A nanobody against a bacterial lipoyl-binding domain-containing protein

The starting design was a nanobody (VHH) that lay against a largely helical face of its target, a bacterial lipoyl-binding domain-containing protein, using framework as well as CDRs. All structures and binding effects described here were computed, not measured.

Target sequence, possibly a single domain: MKNIRNFNIRTDLWYETGDGFWLDVHGNTARIGMSPLVQETTGSFVAINLNKEATPLARGESFGSLEAEKHVGHLKAPVSGKIVTVNPKVLENPRLINTDPYGKGWLVEIEMNRFEEEKQNLLKGEVEVTAWFESEIAKYEDKGWIAES

Starting nanobody: EVQLVESGGGVVQPGGSLRLSCAASGFTYKIDVMYWYRQAAGIERELIASIIYSGSALYVDSVKGRFTISRDNSENTMYLQMNSLRAEDTGLYYCAALADDPSSPYPGFSIKYWGQGTLVTVSS

Folding the sequences together gives this model.
């Protein structure tokens, strides 16, 4: 956990930068959640729908939908594979995505089948992730989405 | 069409210097972050430095004090000044960039783009 401009960020995870997902990779399985920065553009999450376990996914394909105060949208798969676990706690309480984004707020686990090919589309490494979050937070400050820095 | 084109690679003796360039074209929005990676034969590509739009730079330990990353936002070009080169610096050097996708409905998130690489050889 690293503090970057007042955000606590896990710089030891993989990131999908287009939709702001973190990926916790263990072997061929990834646990997927949303970075703490996403809520600054969307507000608090009020409803979530996730595709069922055993659903096959291609990268970019929808695996669910998320409704927030400022936004409604599809959750696009950051990697190809199939869903092996869905987090029942966020189905009951979507606010966990906001309050515990790296802990109880995870969404699904995917058994990946194209990770070696697809990992070049992701961001990994302390320097890489730190630079990205600093750039994103500065853009949010410039747009007035967050108050300070 | 979005492109990143590296140049400036070549053969240099240990202790020598090279300056690499990465010219970016086809981007309709500002480029948020630019990176230099390198890949030695038989090894996975590794990050060596990053620079964000404001000019703030980060380096991995193995190049700190020897390499300097910079960018010219008016030319959409990034540079890597490599000094005190060593044999272990030999490899293909790749540019990468994070820039907003103009077709994305989500503000503030980025797509990653890659260049094709330029070869640096440090040998006696």
């Amino acid at each position: 956990m690293k503090n970057i401009r007042n955000f606590n960020i896990r710089t030891d995870l993989w990131y999908e930068t287009g939709d702001g997902f973190w990926l916790d990779v263990h072997g061929n399985t990834a646990r997927i959640g949303m970075s703490p920065l996403v809520q600054e553009t969307t507000g608090s999450f009020v409803a979530i729908n996730l595709n069922k376990e055993a659903t096959p996914l291609a990268r970019g394909e929808s695996f669910g939908s998320l409704e927030a105060e400022k936004h409604v949208g599809h959750l696009k798969a950051p990697v190809s594979g199939k869903i092996v676990t869905v987090n029942p706690k966020v189905l009951e309480n979507p606010r966990l995505i906001n309050t515990d984004p790296y802990g109880k707020g995870w969404l699904v686990e995917i058994e990946m089948n194209r990770f070696e090919e697809e990992k070049q589309n992701l961001l990994k490494g302390e320097v890489e992730v730190t630079a990205w979050f600093e750039s994103e937070i500065a853009k949010y400050e410039d747009k007035g989405w967050i108050a300070e820095s | 069409e979005v492109q990143l084109v590296e140049s400036g690679g070549g053969v240099v003796q240990p202790g020598g210097s090279l300056r690499l360039s990465c010219a970016a074209s086809g981007f309709t929005y500002k480029i948020d972050v630019m990176y230099w990676y390198r890949q030695a034969a038989g090894i996975e590509r590794e990050l060596i430095a990053s620079i964000i739009y404001s000019g703030s730079a980060l380096y991995v330990d193995s190049v700190k004090g020897r390499f300097t990353i910079s960018r010219d936002n008016s030319e959409n070009t990034m540079y890597l000044q490599m000094n005190s080169l060593r044999a272990e610096d030999t490899g293909l050097y790749y540019c990468a960039a994070l820039a907003d996708d103009p077709s994305s409905p989500y503000p503030g998130f980025s797509i990653k783009y890659w260049g094709q690489g330029t070869l640096v050889t440090v040998s006696s």

Numbering runs sequentially along each chain, not by an antibody scheme. The binder's Val33, Tyr35, Tyr37, Leu47, Ile52, Leu58 and Leu98 covered the target's helical stretch from Val127 to Ser135, while its Asp32 and Asp100 formed salt bridges with target Lys139. CDR3 also reached the target's Thr17–Asp19 loop and His71 on a strand.

1. I52L ranked lower than the starting design, which remained the incumbent. In CDR2, Ile52 had rested against target Ala131 and Ser135, whereas the mutant could not be placed reliably. Isoleucine, branched closer to the backbone, may have fitted this helical surface better.

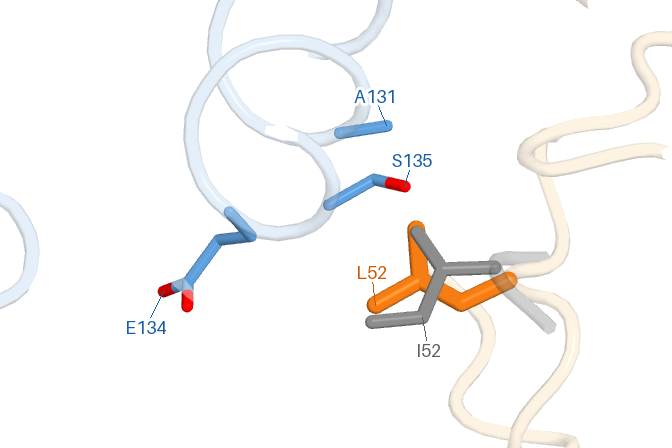
I52L beside target Ala131, Glu134 and Ser135, with the old side chain gray, the new one orange and target residues blue. In every panel, a dashed line is a polar contact in that particular model; some don't hold up in repeat predictions, and the text doesn't count them.

2. Y35F/L98T/D100S/Y106I was predicted to be severely damaging. In CDR1, Tyr35 had touched target Leu123 and Glu128 and hydrogen-bonded to the latter's backbone. In CDR3, Leu98 had met target Trp132, Asp100 target Lys139, and Tyr106 target Asp19 and His71. Losing hydroxyls, hydrophobic bulk or charge could all have mattered, but no dependable pose emerged and the blame could not be divided.

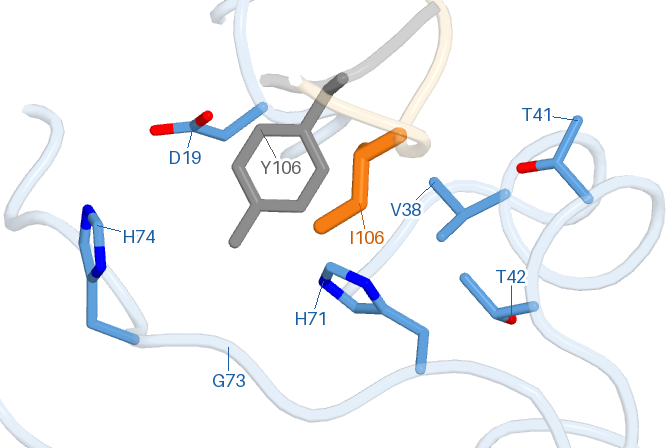
Y106I with target Asp19, Val38, Thr42 and His71.

3. Y35G/L58V/L98F/Y106T ranked far lower. Glycine removed the binder's Tyr35 side chain, valine shortened the CDR2 residue lying on target Val127 and Thr130, phenylalanine added bulk where leucine had met target Trp132, and threonine replaced the ring beside target His71. The binding mode became uncertain, and no edit could be singled out.

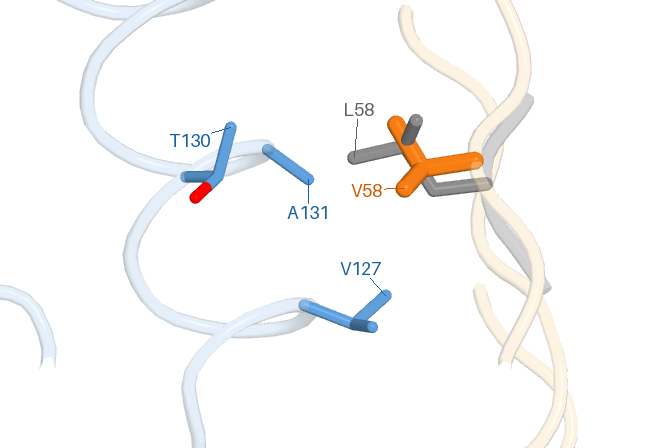
L58V with target Val127, Thr130 and Ala131.

4. S110T was predicted to stabilize the complex, and this mutant became the incumbent. Like serine, the CDR3 threonine made main-chain hydrogen bonds with target Thr17 and Gly18, and nearby binder Lys112 gained packing against target Leu123. Threonine's β-branch may have favored the extended backbone that paired with the target loop.

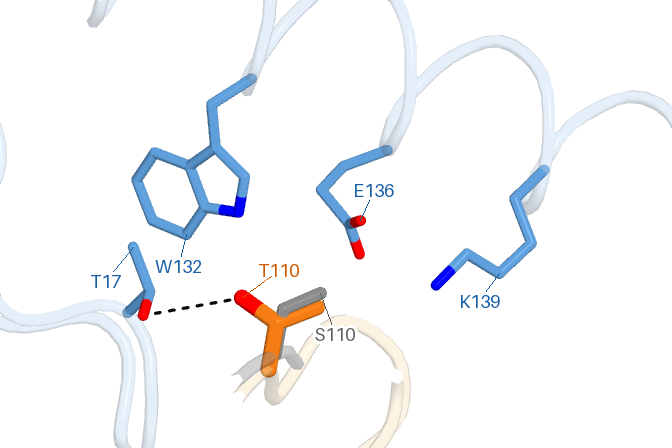
S110T with target Thr17, Trp132, Glu136 and Lys139.

5. Y106P was predicted to destabilize the complex greatly. In the incumbent, Tyr106 had lain against target Thr42 and His71 and hydrogen-bonded to the histidine. Proline offered neither an aromatic ring nor a hydroxyl and may have strained this version of CDR3, though there was no trustworthy pose to check.

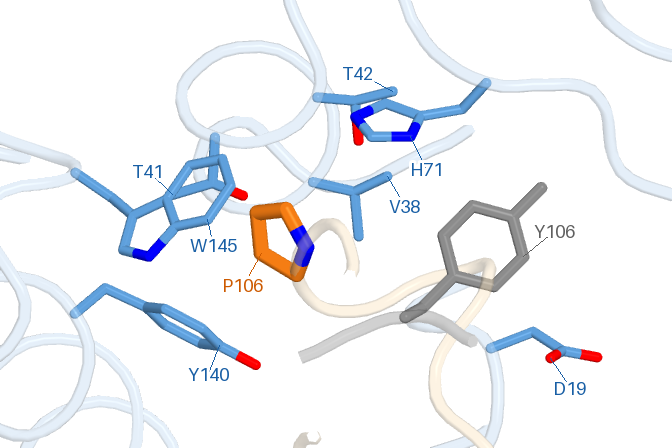
Y106P among target Asp19, Val38, Thr42, His71 and Trp145.

6. D32N/P105T/Y106P/I111R ranked higher, and all four edits were carried forward. In CDR1, Asn32 gave up the salt bridge to target Lys139 but removed a negative charge near target Glu136. In CDR3, Thr105 exchanged packing on target His71 for hydrogen bonds to target Asp19, Pro106 settled on target Val38 and Thr42, and Pro107 left target Trp145. Binder Arg111, like the isoleucine before it, only grazed target Thr17. Y106P had been very costly alone, so context mattered. Perhaps replacing the neighboring proline let the loop accommodate a new one, but no mutant isolated that effect.

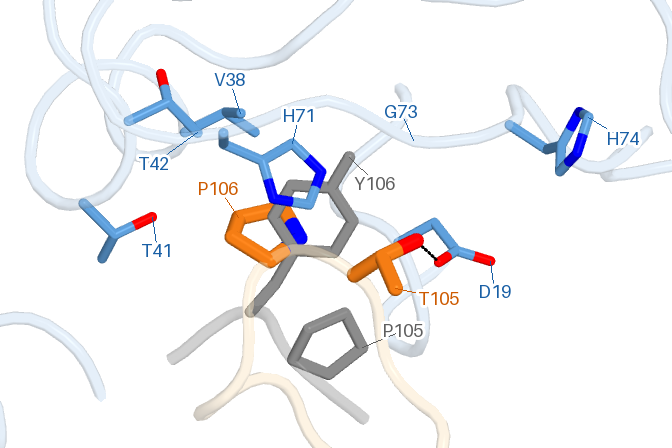
Y106P and P105T with target Asp19, Val38, Thr42 and His71.

7. L98G ranked far below the new incumbent. Binder Leu98 had spanned target Leu123 and Trp132, and glycine presumably left that hydrophobic patch uncovered. The mutant's position on the target could not be established.

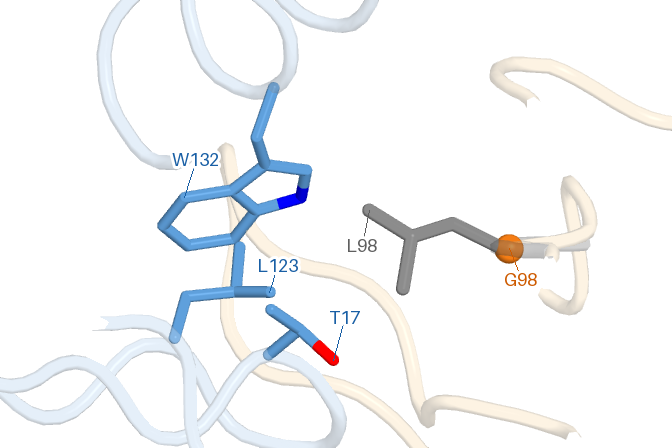
L98G superimposed on the earlier design's pose, with target Thr17, Leu123 and Trp132.

8. S50T was predicted to be tolerated, ranking about level, and was not kept. In CDR2, Ser50 had only brushed target Val127 and Ala131, and threonine's extra methyl allowed packing on the alanine. That gain may have been offset in CDR3, where Thr105 lost its backbone hydrogen bond to target Asp19 and Pro106 came away from target Val38 and Thr42.

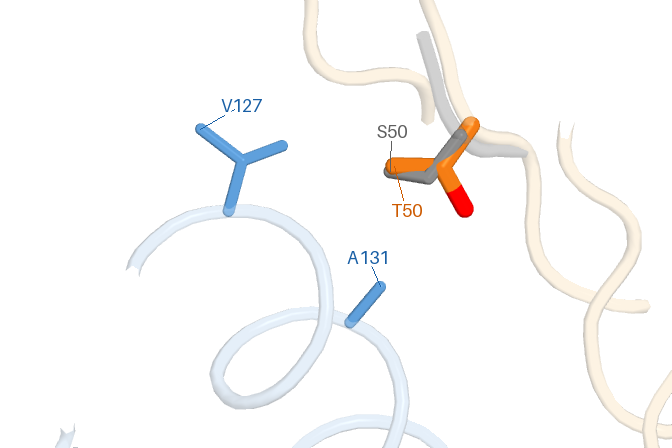
S50T beside target Val127 and Ala131.

9. A99S was predicted to be advantageous and joined the incumbent. Neither residue at this CDR3 position made a persistent contact with the target, so the contacts did not explain the gain.

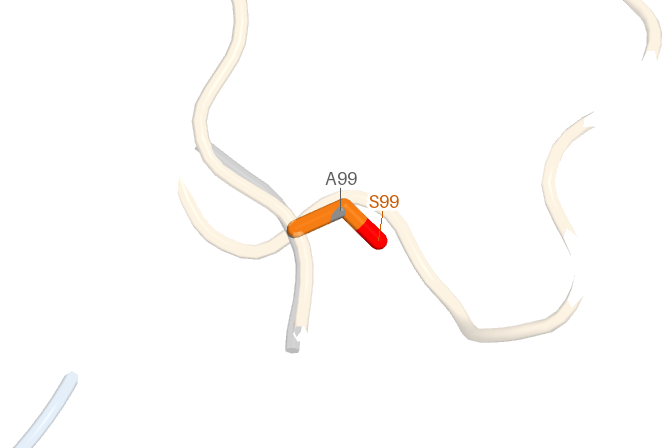
A99S, with no target residue near enough to be drawn.

10. With N32K, the prediction was a strongly destabilized complex. The backbone of binder Asn32 had by now formed a hydrogen bond to target Ser135, whereas lysine merely skimmed target Ser135 and Lys139. Losing that bond and bringing a positive charge toward the target's lysine probably both hurt.

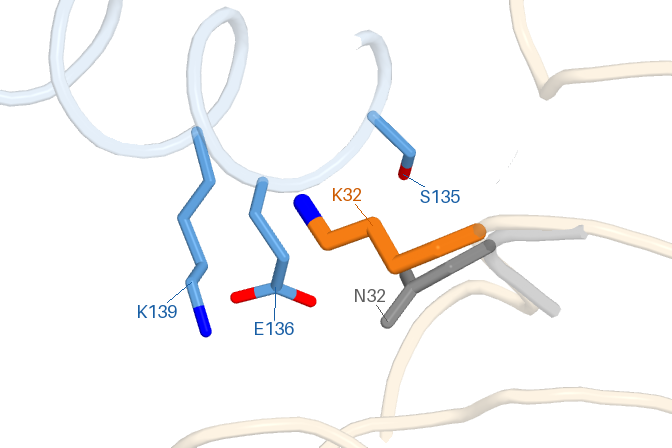
N32K with target Ser135, Glu136 and Lys139.

11. I52L, now made on the updated incumbent, ranked lower. Leucine kept contact with target Ala131 but not Ser135. Binder Asn32 also lost its bond to that serine, and binder Tyr35 its packing on target Leu123. The two isomers being equal in size, shape seemed to be what counted.

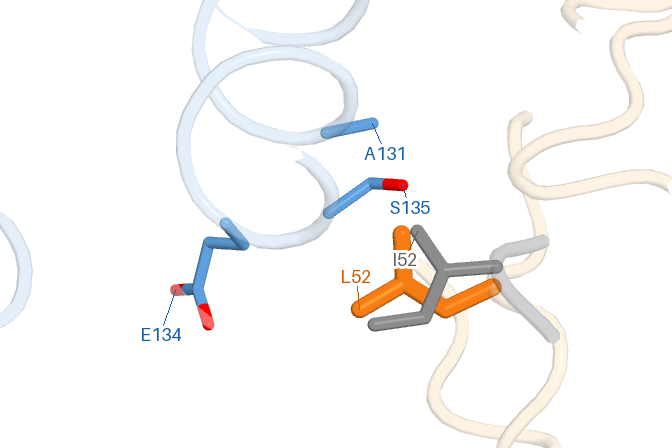
I52L with target Ala131, Glu134 and Ser135.

12. Y35H was predicted to be damaging. Histidine still lay against target Glu128 but lost tyrosine's hydrogen bond to that residue's backbone and its contact with target Leu123. The shorter CDR1 side chain apparently lacked the reach.

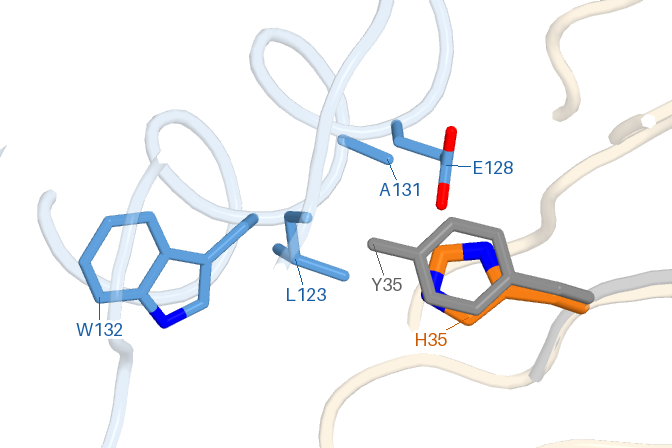
Y35H with target Leu123, Glu128, Ala131 and Trp132.

13. V33E/L98W/D100S/P106L ranked much lower. The edits put a charge where binder Val33 had met target Ala131, set a large ring at the site facing target Leu123 and Trp132, removed the acid paired with target Lys139, and replaced the proline then resting on target His71. Burying a charge or crowding the patch would be plausible costs, but the edits came together and gave no reliable pose.

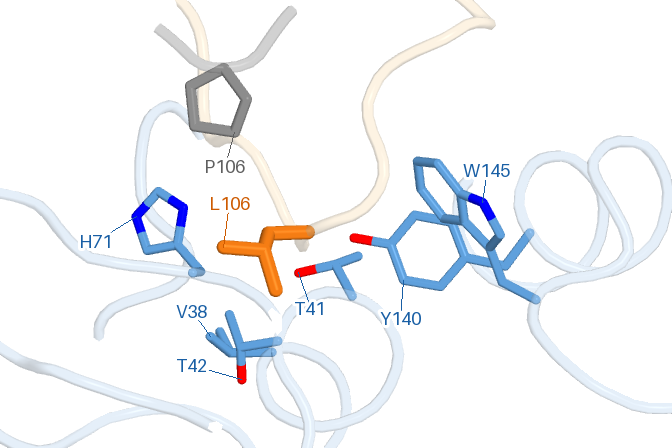
P106L superimposed on the earlier design's pose, with target Val38, Thr42, His71, Tyr140 and Trp145.

14. L98M was predicted to destabilize the complex markedly. Methionine retained leucine's contacts with target Leu123 and Trp132 and added target Thr17, so lost contacts did not account for the result. A flexible, unbranched chain may have filled the site less snugly.

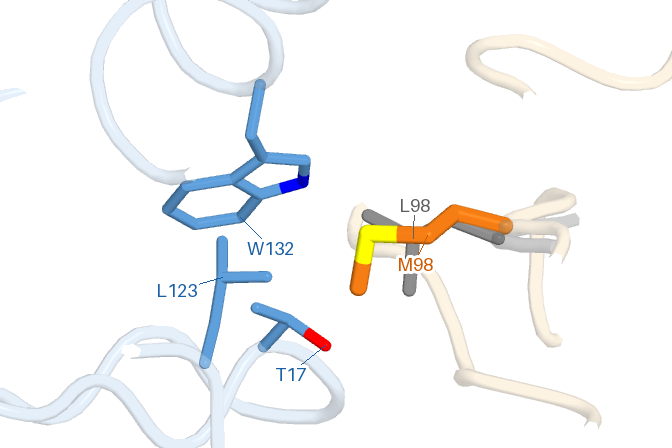
L98M with target Thr17, Leu123 and Trp132.

15. D100S/P106Y/F109W/T110S, all in CDR3, was predicted to be highly damaging. Binder Tyr106 extended proline's contact with target His71 to Asp19, Met34, Val38 and Thr42. Where binder Phe109 had touched target Gly18 and Asp19, tryptophan met target Gly18, Gly20, Leu37, Val38 and Trp132 and hydrogen-bonded to target Tyr140. Binder Ser104 and Thr105 gained hydrogen bonds to the target loop. Against this, binder Ser100 lost the salt bridge to target Lys139, and Ser110 undid an earlier favorable edit, bonding to target Glu136 instead of Trp132. Whichever edits were responsible, broader contact did not mean better predicted binding.

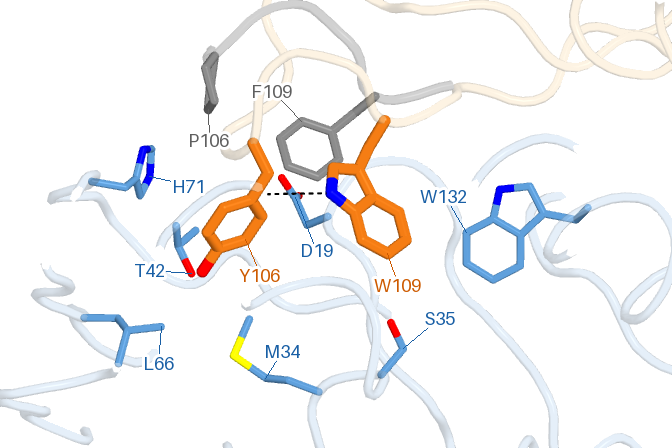
F109W and P106Y with target Asp19, Met34, Thr42, His71 and Trp132.

The best design overall was mutant 9, carrying D32N/A99S/P105T/Y106P/S110T/I111R. It ranked far higher than the start, and its interface was predicted with confidence.

Final nanobody: EVQLVESGGGVVQPGGSLRLSCAASGFTYKINVMYWYRQAAGIERELIASIIYSGSALYVDSVKGRFTISRDNSENTMYLQMNSLRAEDTGLYYCAALSDDPSSTPPGFTRKYWGQGTLVTVSS

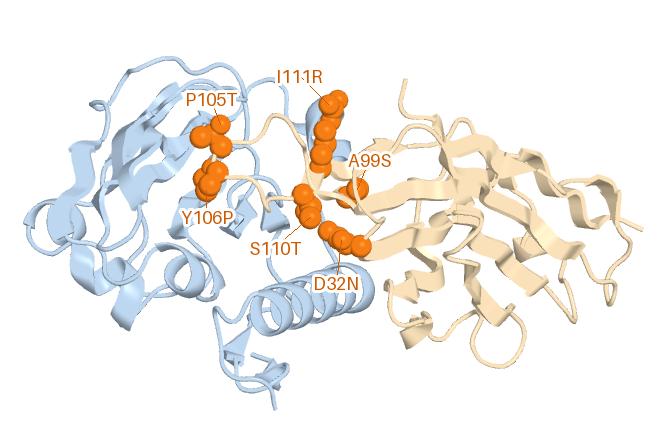
The final complex, with the target pale blue, the binder pale orange and side chains that differ from the start as orange spheres.

On the target's helical face, the predictions favored closely fitted binder side chains: Tyr35 reaching target Leu123 and the Glu128 backbone, β-branched Ile52 on target Ala131 and Ser135, and Leu98 across target Leu123 and Trp132. Near target Glu136 and Lys139, the best binder carried neutral Asn32 and acidic Asp100, though the latter was never edited alone. In CDR3, the predictions preferred Ser99, Thr110 against the target's Thr17–Gly18 backbone, and Pro106 only in the company of Asn32, Thr105 and Arg111. They argued against lysine at binder position 32, histidine at 35, leucine at 52, and glycine or methionine at 98, however conservative some of those edits looked.